Minibinder designs against a Flavobacteriaceae NADPH-dependent FMN reductase-like domain-containing protein

Target sequence: MKVLIFNGTLNKSNDTSQEIANYLKEYLLQLGATSVIFNLSEYDIPFFEEDFSEVPDSVTKMLQVFKEYDRHIWLSPLYHGGMVGAMKNCLDWLILSSKDENPYLTHKIIAFICWGYGANASTGIDSLRNIVATLRAWALPYSVPIAREYLYEEDRFSIIYEEKFQRISELLLRSQITIA

Starting binder sequence: GPLAKLEVKDLKAGDRVEVYKADEDGNNTGELVASVIILADMDKRTSAVPNENDDYYIAVKKS

Structure prediction before any mutation:
């Protein structure tokens, strides 16, 4: 079973999302699942435009990866009630799959982790749920909103957030959808 | 203020740490609050408690 971990930020100097992605990858491996981390910062995804002359190679690669994996975990910092803008821009390129047999992210199961300061990360989760519904994916009911100030204890994730990362991984792998 | 800390010693990869609510005398109430698999060997692990106003009991299930 394989999982895509989508690290949706461009921020290289503050690696909170990368550290979460690395933790999830290690734990998924212990559960017998393989995973790939898609670091948006490693792809030069151009600003979305409908009148492109050629599909950029980075976009073609993103489309291949996103459609190859039936289970995703999406990581985003909270900005202004939602996902970071670069992440939304990346997702807008999924329009290129609109004519596919399974358009966008049809039949995929997607889990969300959003981190911010204070108690506001739940609004980012709600925004992500809205977006994935329009992409025809199934949102895992369990999500992890993070208050960044309580995420770490002495260079490790707090035990409460470790438990949540382990729980979301287990629930994602055990989830199934049946389409009549 | 800072949360009270939990401390667990002599952990090995694969060990399970279970955190329960405790009563006023420190006895395990059976209410499980968190359960975590340890990913790497460590001599000591500390963590903030979930609620500083509650008492907790820790059990370690060795792998």
């Amino acid at each position: 079973m394989k999982v895509l971990i989508f690290n949706g930020t461009l921020n290289k100097s503050n690696d909170t999302s990368q550290e979460i992605a690395n933790y999830l990858k290690e734990y998924l491996l212990q559960l017998g699942a393989t995973s790939v981390i898609f670091n948006l910062s490693e792809y030069d995804i151009p600003f979305f435009e409908e009148d492109f002359s050629e599909v950029p190679d980075s976009v073609t690669k993103m489309l291949q990866v996103f459609k190859e994996y039936d289970r995703h975990i999406w990581l985003s910092p909270l900005y202004h009630g939602g996902m970071v803008g670069a992440m939304k821009n990346c997702l807008d390129w999924l329009i290129l799959s609109s004519k596919d047999e399974n358009p966008y992210l049809t039949h995929k199961i997607i889990a969300f982790i959003c981190w911010g300061y204070g108690a506001n990360a739940s609004t980012g989760i709600d925004s992500l749920r809205n977006i994935v519904a329009t992409l025809r994916a199934w949102a895992l009911p369990y999500s992890v909103p993070i208050a960044r100030e309580y995420l770490y204890e002495e260079d490790r994730f707090s035990i409460i957030y470790e438990e949540k990362f382990q729980r979301i991984s287990e629930l994602l792998l055990r989830s199934q959808i049946t389409i009549a | 203020g800072p949360l009270a800390k939990l401390e667990v010693k002599d952990l090995k990869a694969g060990d399970r740490v279970e955190v329960y609510k405790a009563d006023e005398d420190g006895n395990n109430t059976g209410e499980l609050v968190a359960s975590v698999i340890i990913l790497a060997d460590m001599d000591k692990r500390t963590s903030a408690v979930p609620n500083e106003n509650d008492d907790y009991y820790i059990a370690v299930k060795k792998s």

Every structure and every effect on binding described here is a computational prediction, not a measurement.

Design 1. M42A changes a loop residue of the starting binder, which serves as the first baseline. The methionine there rests against R156, in a loop of the target. The variant underperforms the baseline in silico and is dropped. No reliable binding pose emerges, so its contacts cannot be read. A likely explanation is reach: methionine can lie along the nonpolar stem of an arginine, whereas alanine's single methyl group would stop short.

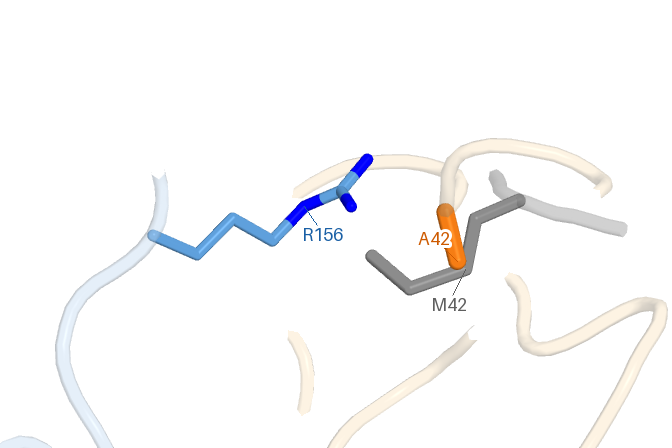
M42A is overlaid on the baseline pose beside target R156, with the old side chain in gray, the new one in orange and the target's residues in blue. In every panel, a dashed line is a polar contact in that particular model; a bond that most other predictions lack is treated as absent in the text.

Design 2. M42E replaces the same methionine, the one lying against target R156, with an acidic residue. In silico the result is about level with the baseline, and M42 stays. The glutamate still packs against R156 and also forms a salt bridge with it. Elsewhere, binder K5 and T46 lose their polar links to target E154, and binder R45 loses its hydrogen bond to the backbone of target F157. Those losses may offset the new charge pair. Taken with the alanine result, this suggests that position 42 needs a side chain long enough to reach the arginine, charged or not.

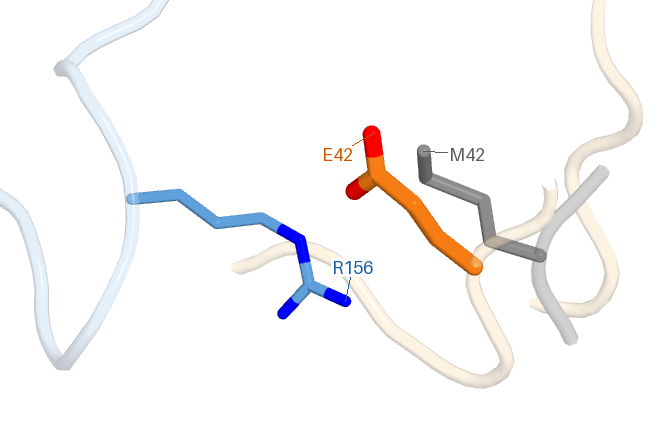
M42E is shown with target R156.

Design 3. L39A + A48S alters a loop and the fourth strand of the binder. L39 nestles against Y23, E26 and Y27 on a target helix, while A48 only grazes target E153. This pair underperforms in silico and is not kept. The model cannot place the binder with confidence. Leucine is well suited to packing against tyrosine rings, so shortening it is the more plausible cause, but neither change is tested alone.

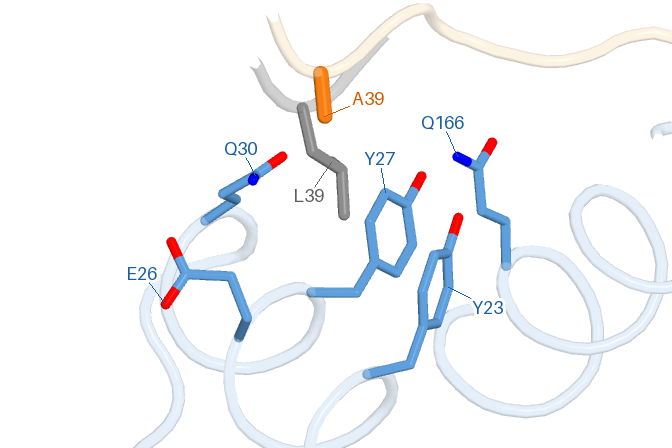
The L39A change appears with target Y23, E26, Y27, Q30 and Q166.

Design 4. I37K falls in the binder's third strand, where I37 makes a backbone hydrogen bond to target Q166. The design neither gains nor loses appreciably in silico, so the baseline is unchanged. Lysine preserves that bond and lays its side chain against target Y27. A bond made by the main chain does not require a particular side chain, which probably explains why such different chemistry is tolerated.

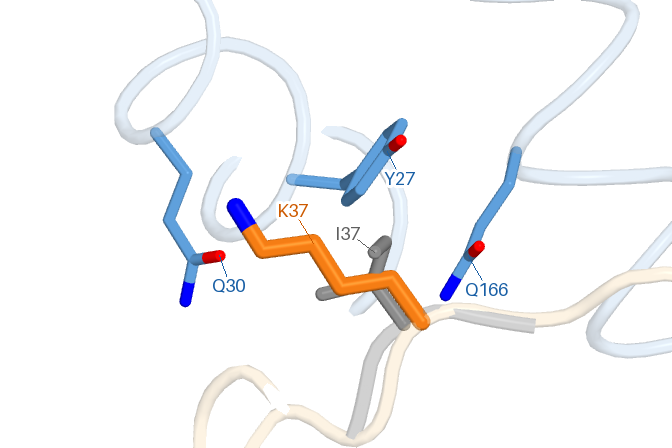
I37K is drawn alongside target Y27, Q30 and Q166.

Design 5. S35N + I37L changes two residues of that same strand. S35 has only marginal contact with target E163 and Q166, and I37 supplies the backbone bond to Q166. The pair roughly matches the baseline in silico and is not adopted. N35 remains as peripheral as the serine, while L37 keeps the backbone bond and packs against target Y27. Binder L39 loses touch with target E26, and binder K5 and T46 again let go of target E154. Position 37 appears permissive, and the links to E154 look dispensable.

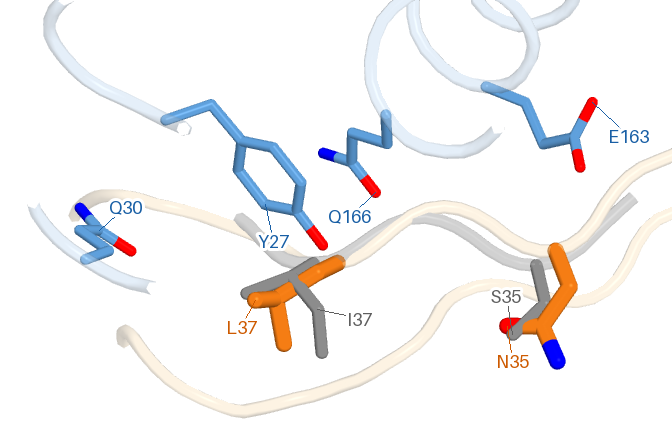
S35N and I37L are shown with target Y27, Q30, E163 and Q166.

Design 6. T46L puts a nonpolar side chain in the binder's fourth strand, where the threonine hydrogen-bonds to target E154. It underperforms in silico, and T46 is retained. The prediction settles on no dependable pose. Leucine cannot make the threonine's side-chain hydrogen bonds, but designs 2 and 5 lose the E154 bond at no evident cost, so that contact alone does not explain the result. Threonine's branched shape, which favors strands, may matter to the binder's own structure.

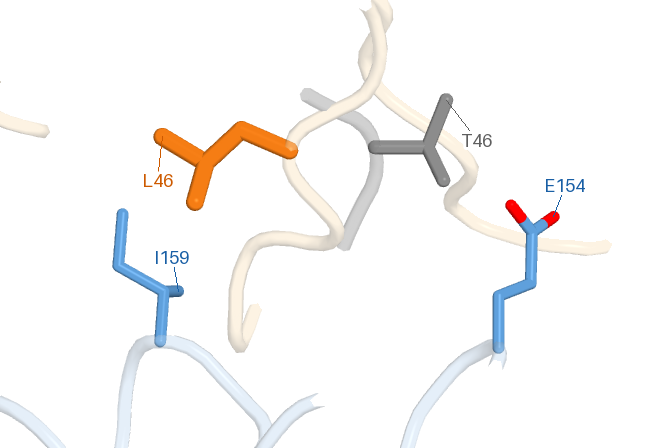
T46L is superimposed on the baseline pose near target E154 and I159.

Design 7. V17M lengthens a residue in the binder's second strand that packs against target I159. The in silico outcome is essentially unchanged, and the valine stays. Methionine packs against I159 as well. Binder S35 gains a backbone hydrogen bond to target E163, while binder A34 loses contact with E163 and the links from binder K5 and T46 to target E154 disappear. One hydrophobic side chain seems to stand in for another here, with no net benefit from the extra length.

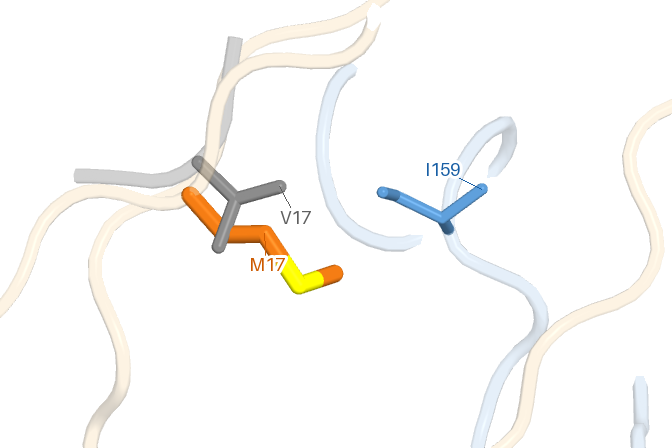
V17M is pictured next to target I159.

Design 8. V36F + R45Y introduces aromatic rings into the binder's third and fourth strands. V36 packs against I159, E162 and E163 on a target helix. R45 forms a salt bridge with target E162 and a hydrogen bond to the backbone of target F157. The combination underperforms the baseline in silico and is set aside. It yields no trustworthy pose. Phenylalanine may be too large to fit against the helix, and tyrosine cannot replace arginine's positive charge. Either change, or both, could be responsible.

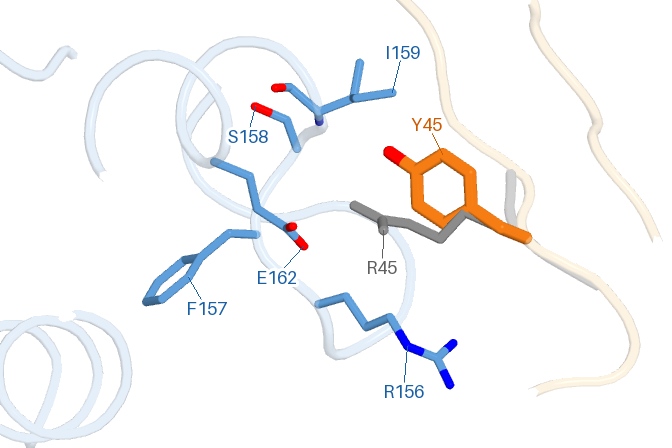
The R45Y change is placed on the baseline pose among target R156, F157, S158, I159 and E162.

Design 9. S47F replaces a small polar residue in the binder's fourth strand that lies against target I159. This design outperforms the baseline in silico by a wide margin and becomes the new baseline. F47 packs against the same isoleucine, and a broad nonpolar ring probably covers it much better than serine can. Neighboring contacts adjust too. Binder A34 trades target E163 for I159, binder S35 gains a backbone hydrogen bond to E163, and binder K5 forms a salt bridge with target E153. The bond from binder T46 to target E154 is lost, again suggesting that it is not essential.

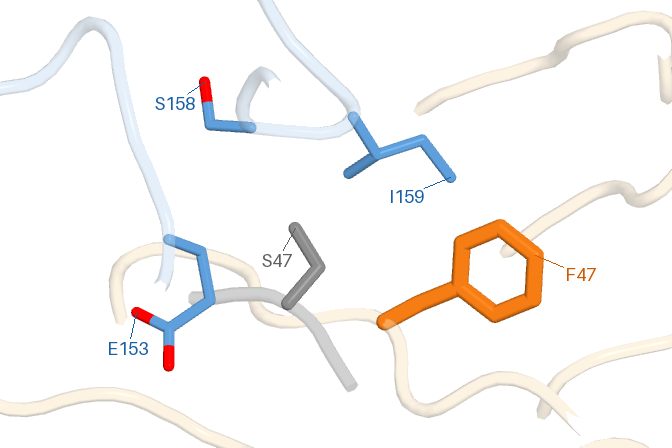
S47F is shown with target E153, S158 and I159.

Design 10. F47V swaps the ring that packs against target I159 for a smaller, branched hydrophobic group. The valine version underperforms in silico, so F47 is carried forward. V47 still reaches I159, but binder A34 no longer does. Binder V36 also loses contact with target E163, and the salt bridge from binder K5 to target E153 disappears. With serine and valine both behind phenylalanine, the position appears to reward size or aromatic shape beyond simple hydrophobicity.

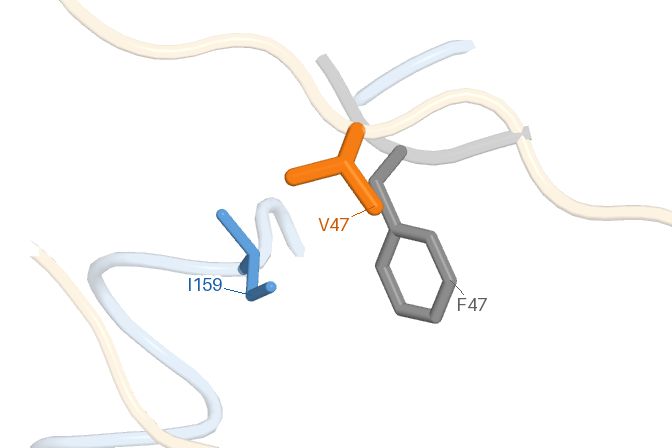
F47V is drawn beside target I159.

Design 11. I37L + R45L places leucine in both the third and fourth strands of the binder. In the current baseline, I37 packs against target Y27 and keeps its backbone bond to Q166. R45 pairs with target E162 and lies against target R156, despite their like charges. In silico the design underperforms severely, and neither change is kept. No convincing pose is found. Because I37L is tolerated in design 5, suspicion falls on the loss of the arginine and its salt bridge. That remains an inference, since R45L is not tested alone and the baseline has changed since then.

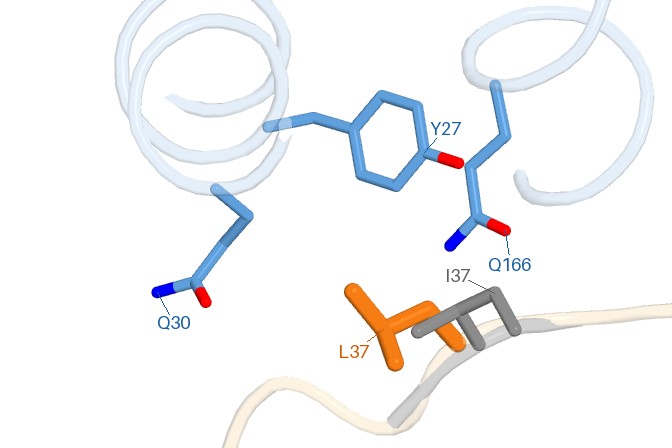
The I37L change appears with target Y27, Q30 and Q166.

Design 12. V36A trims the third-strand binder residue that packs against target I159, E162 and E163. The change outperforms the baseline in silico, and the new baseline carries both F47 and A36. Alanine keeps the contacts with I159 and E162 and gives up the one with E163, while binder V17 picks up packing against I159. The smaller side chain may let the binder's sheet settle more comfortably against the target helix.

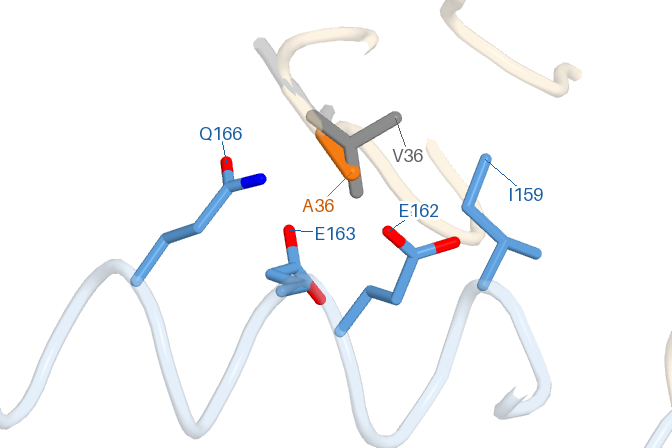
V36A is shown against target I159, E162, E163 and Q166.

Design 13. A36G removes the binder methyl group that sits against target I159 and E162. The glycine variant underperforms by a large margin in silico, and A36 stays. Its placement on the target is too uncertain to interpret. Glycine offers no side chain for packing, and its flexibility tends to destabilize strands. Position 36 therefore seems to need a small side chain, with valine slightly too much and glycine too little.

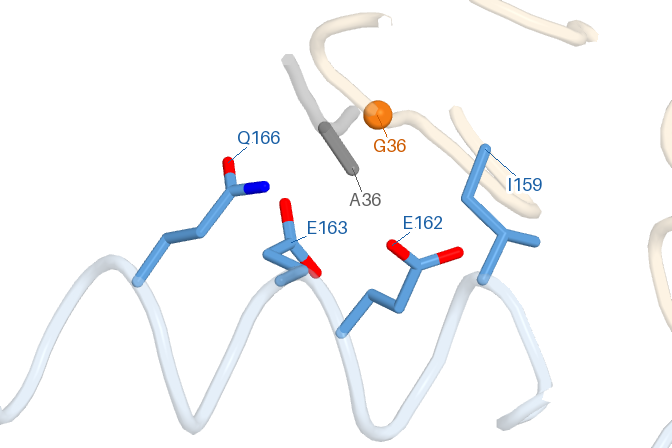
A36G is overlaid on the baseline pose with target I159, E162, E163 and Q166.

Design 14. A34T + A36L enlarges two alanines in the binder's third strand. A34 packs against target I159 and I160, and A36 against target I159 and E162. Together they underperform the baseline heavily in silico and are discarded. T34 only brushes target I159 and E163, while L36 leaves I159 and contacts E162, E163 and Q166. Binder V17 also loses I159, binder S35 loses its backbone bond to E163, and binder A48 parts from target E153. New packing of binder I37 against target Y27 and binder R45 against I159 does not compensate. Leucine may wedge the strand away from the isoleucines, consistent with limited room at position 36, but the threonine could contribute too.

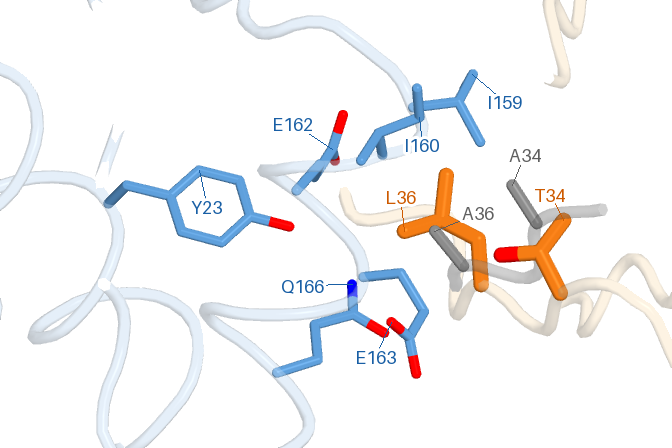
A34T and A36L are drawn with target Y23, I159, I160, E162, E163 and Q166.

Design 15. L3K puts a charged residue in the binder's first strand, at a position with no consistent contact with the target. In silico it underperforms sharply, so the leucine is retained. The model finds no secure pose, and interface contacts offer no explanation. L3 may help hold the binder's own fold together through hydrophobic packing that lysine would disturb.

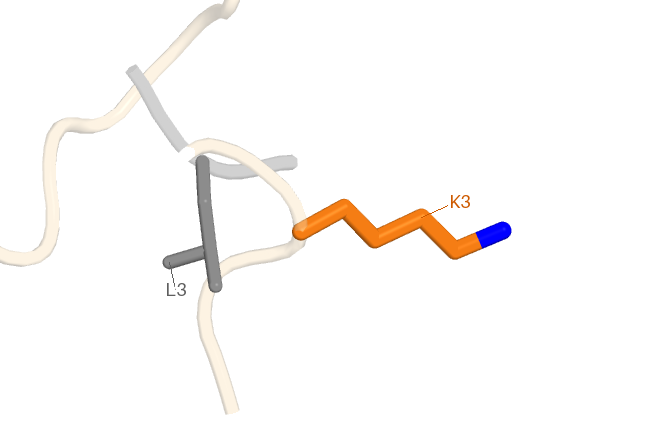
L3K is superimposed on the baseline pose, with no target residue near enough to be drawn.

Design 16. A34Y + V49F adds aromatic rings to the binder's third and fourth strands. A34 packs against target I159 and I160, which V49 only skims. The pair outperforms the baseline in silico, and both changes are kept. Y34 packs against both isoleucines, and F49 now makes firm contact with I160. Some other packing is lost: binder V17 with target I159, binder A48 with target E153, and binder P50 with I160. The rings probably cover this hydrophobic patch more fully than the smaller residues do, although the gain cannot be assigned to either one.

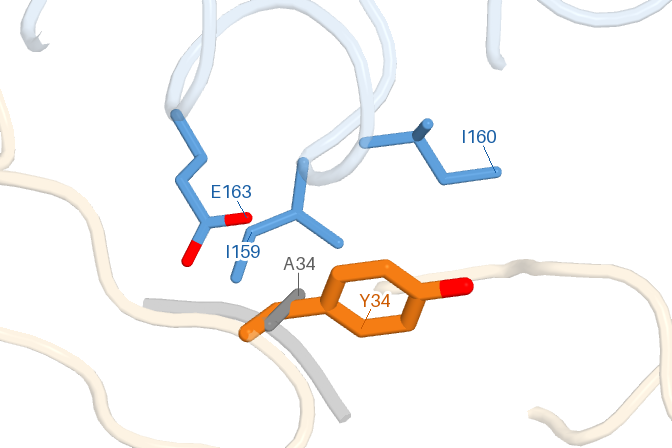
The A34Y change is shown with target I159, I160 and E163.

The best design overall is design 16, which differs from the start by A34Y + V36A + S47F + V49F. It far outperforms the starting binder in silico, and its interface is predicted with confidence.

Final binder sequence: GPLAKLEVKDLKAGDRVEVYKADEDGNNTGELVYSAIILADMDKRTFAFPNENDDYYIAVKKS

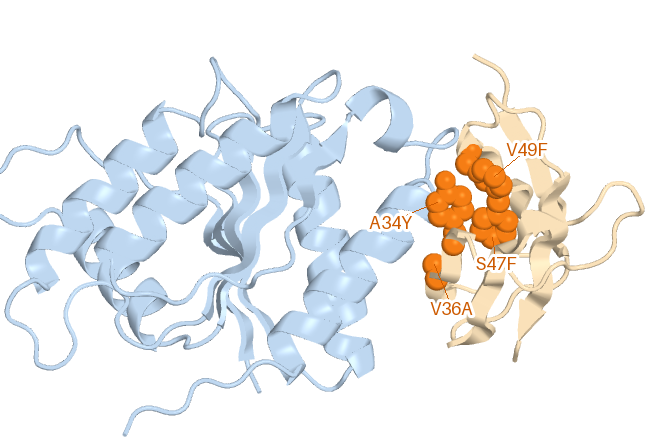
The whole final complex is shown with the target in pale blue, the binder in pale orange and the side chains that differ from the start as orange spheres.

The predictions favor a binder that covers target I159 and I160 with large aromatic side chains from its third and fourth strands. The clearest case is binder F47 against I159, with Y34 and F49 supported as a pair and P50 resting on target Y150 in the final model. Binder position 36, facing target I159 and E162, does best as alanine. The same strand makes backbone hydrogen bonds from binder S35 to target E163 and from binder I37 to target Q166, and position 37 tolerates varied side chains.

Around that center, the predictions favor a long side chain at binder position 42 to meet target R156. They also support keeping binder L39 against target Y23, E26 and Y27, and binder R45, which in the final model forms salt bridges with target E153 and E162 and a hydrogen bond to the backbone of F157. The evidence for L39 and R45 comes only from paired changes. Changes to avoid in the binder are glycine and probably bulky residues at 36, smaller residues in place of F47, alanine at 42, leucine at 46, and lysine at 3, even though that last position lies away from the interface.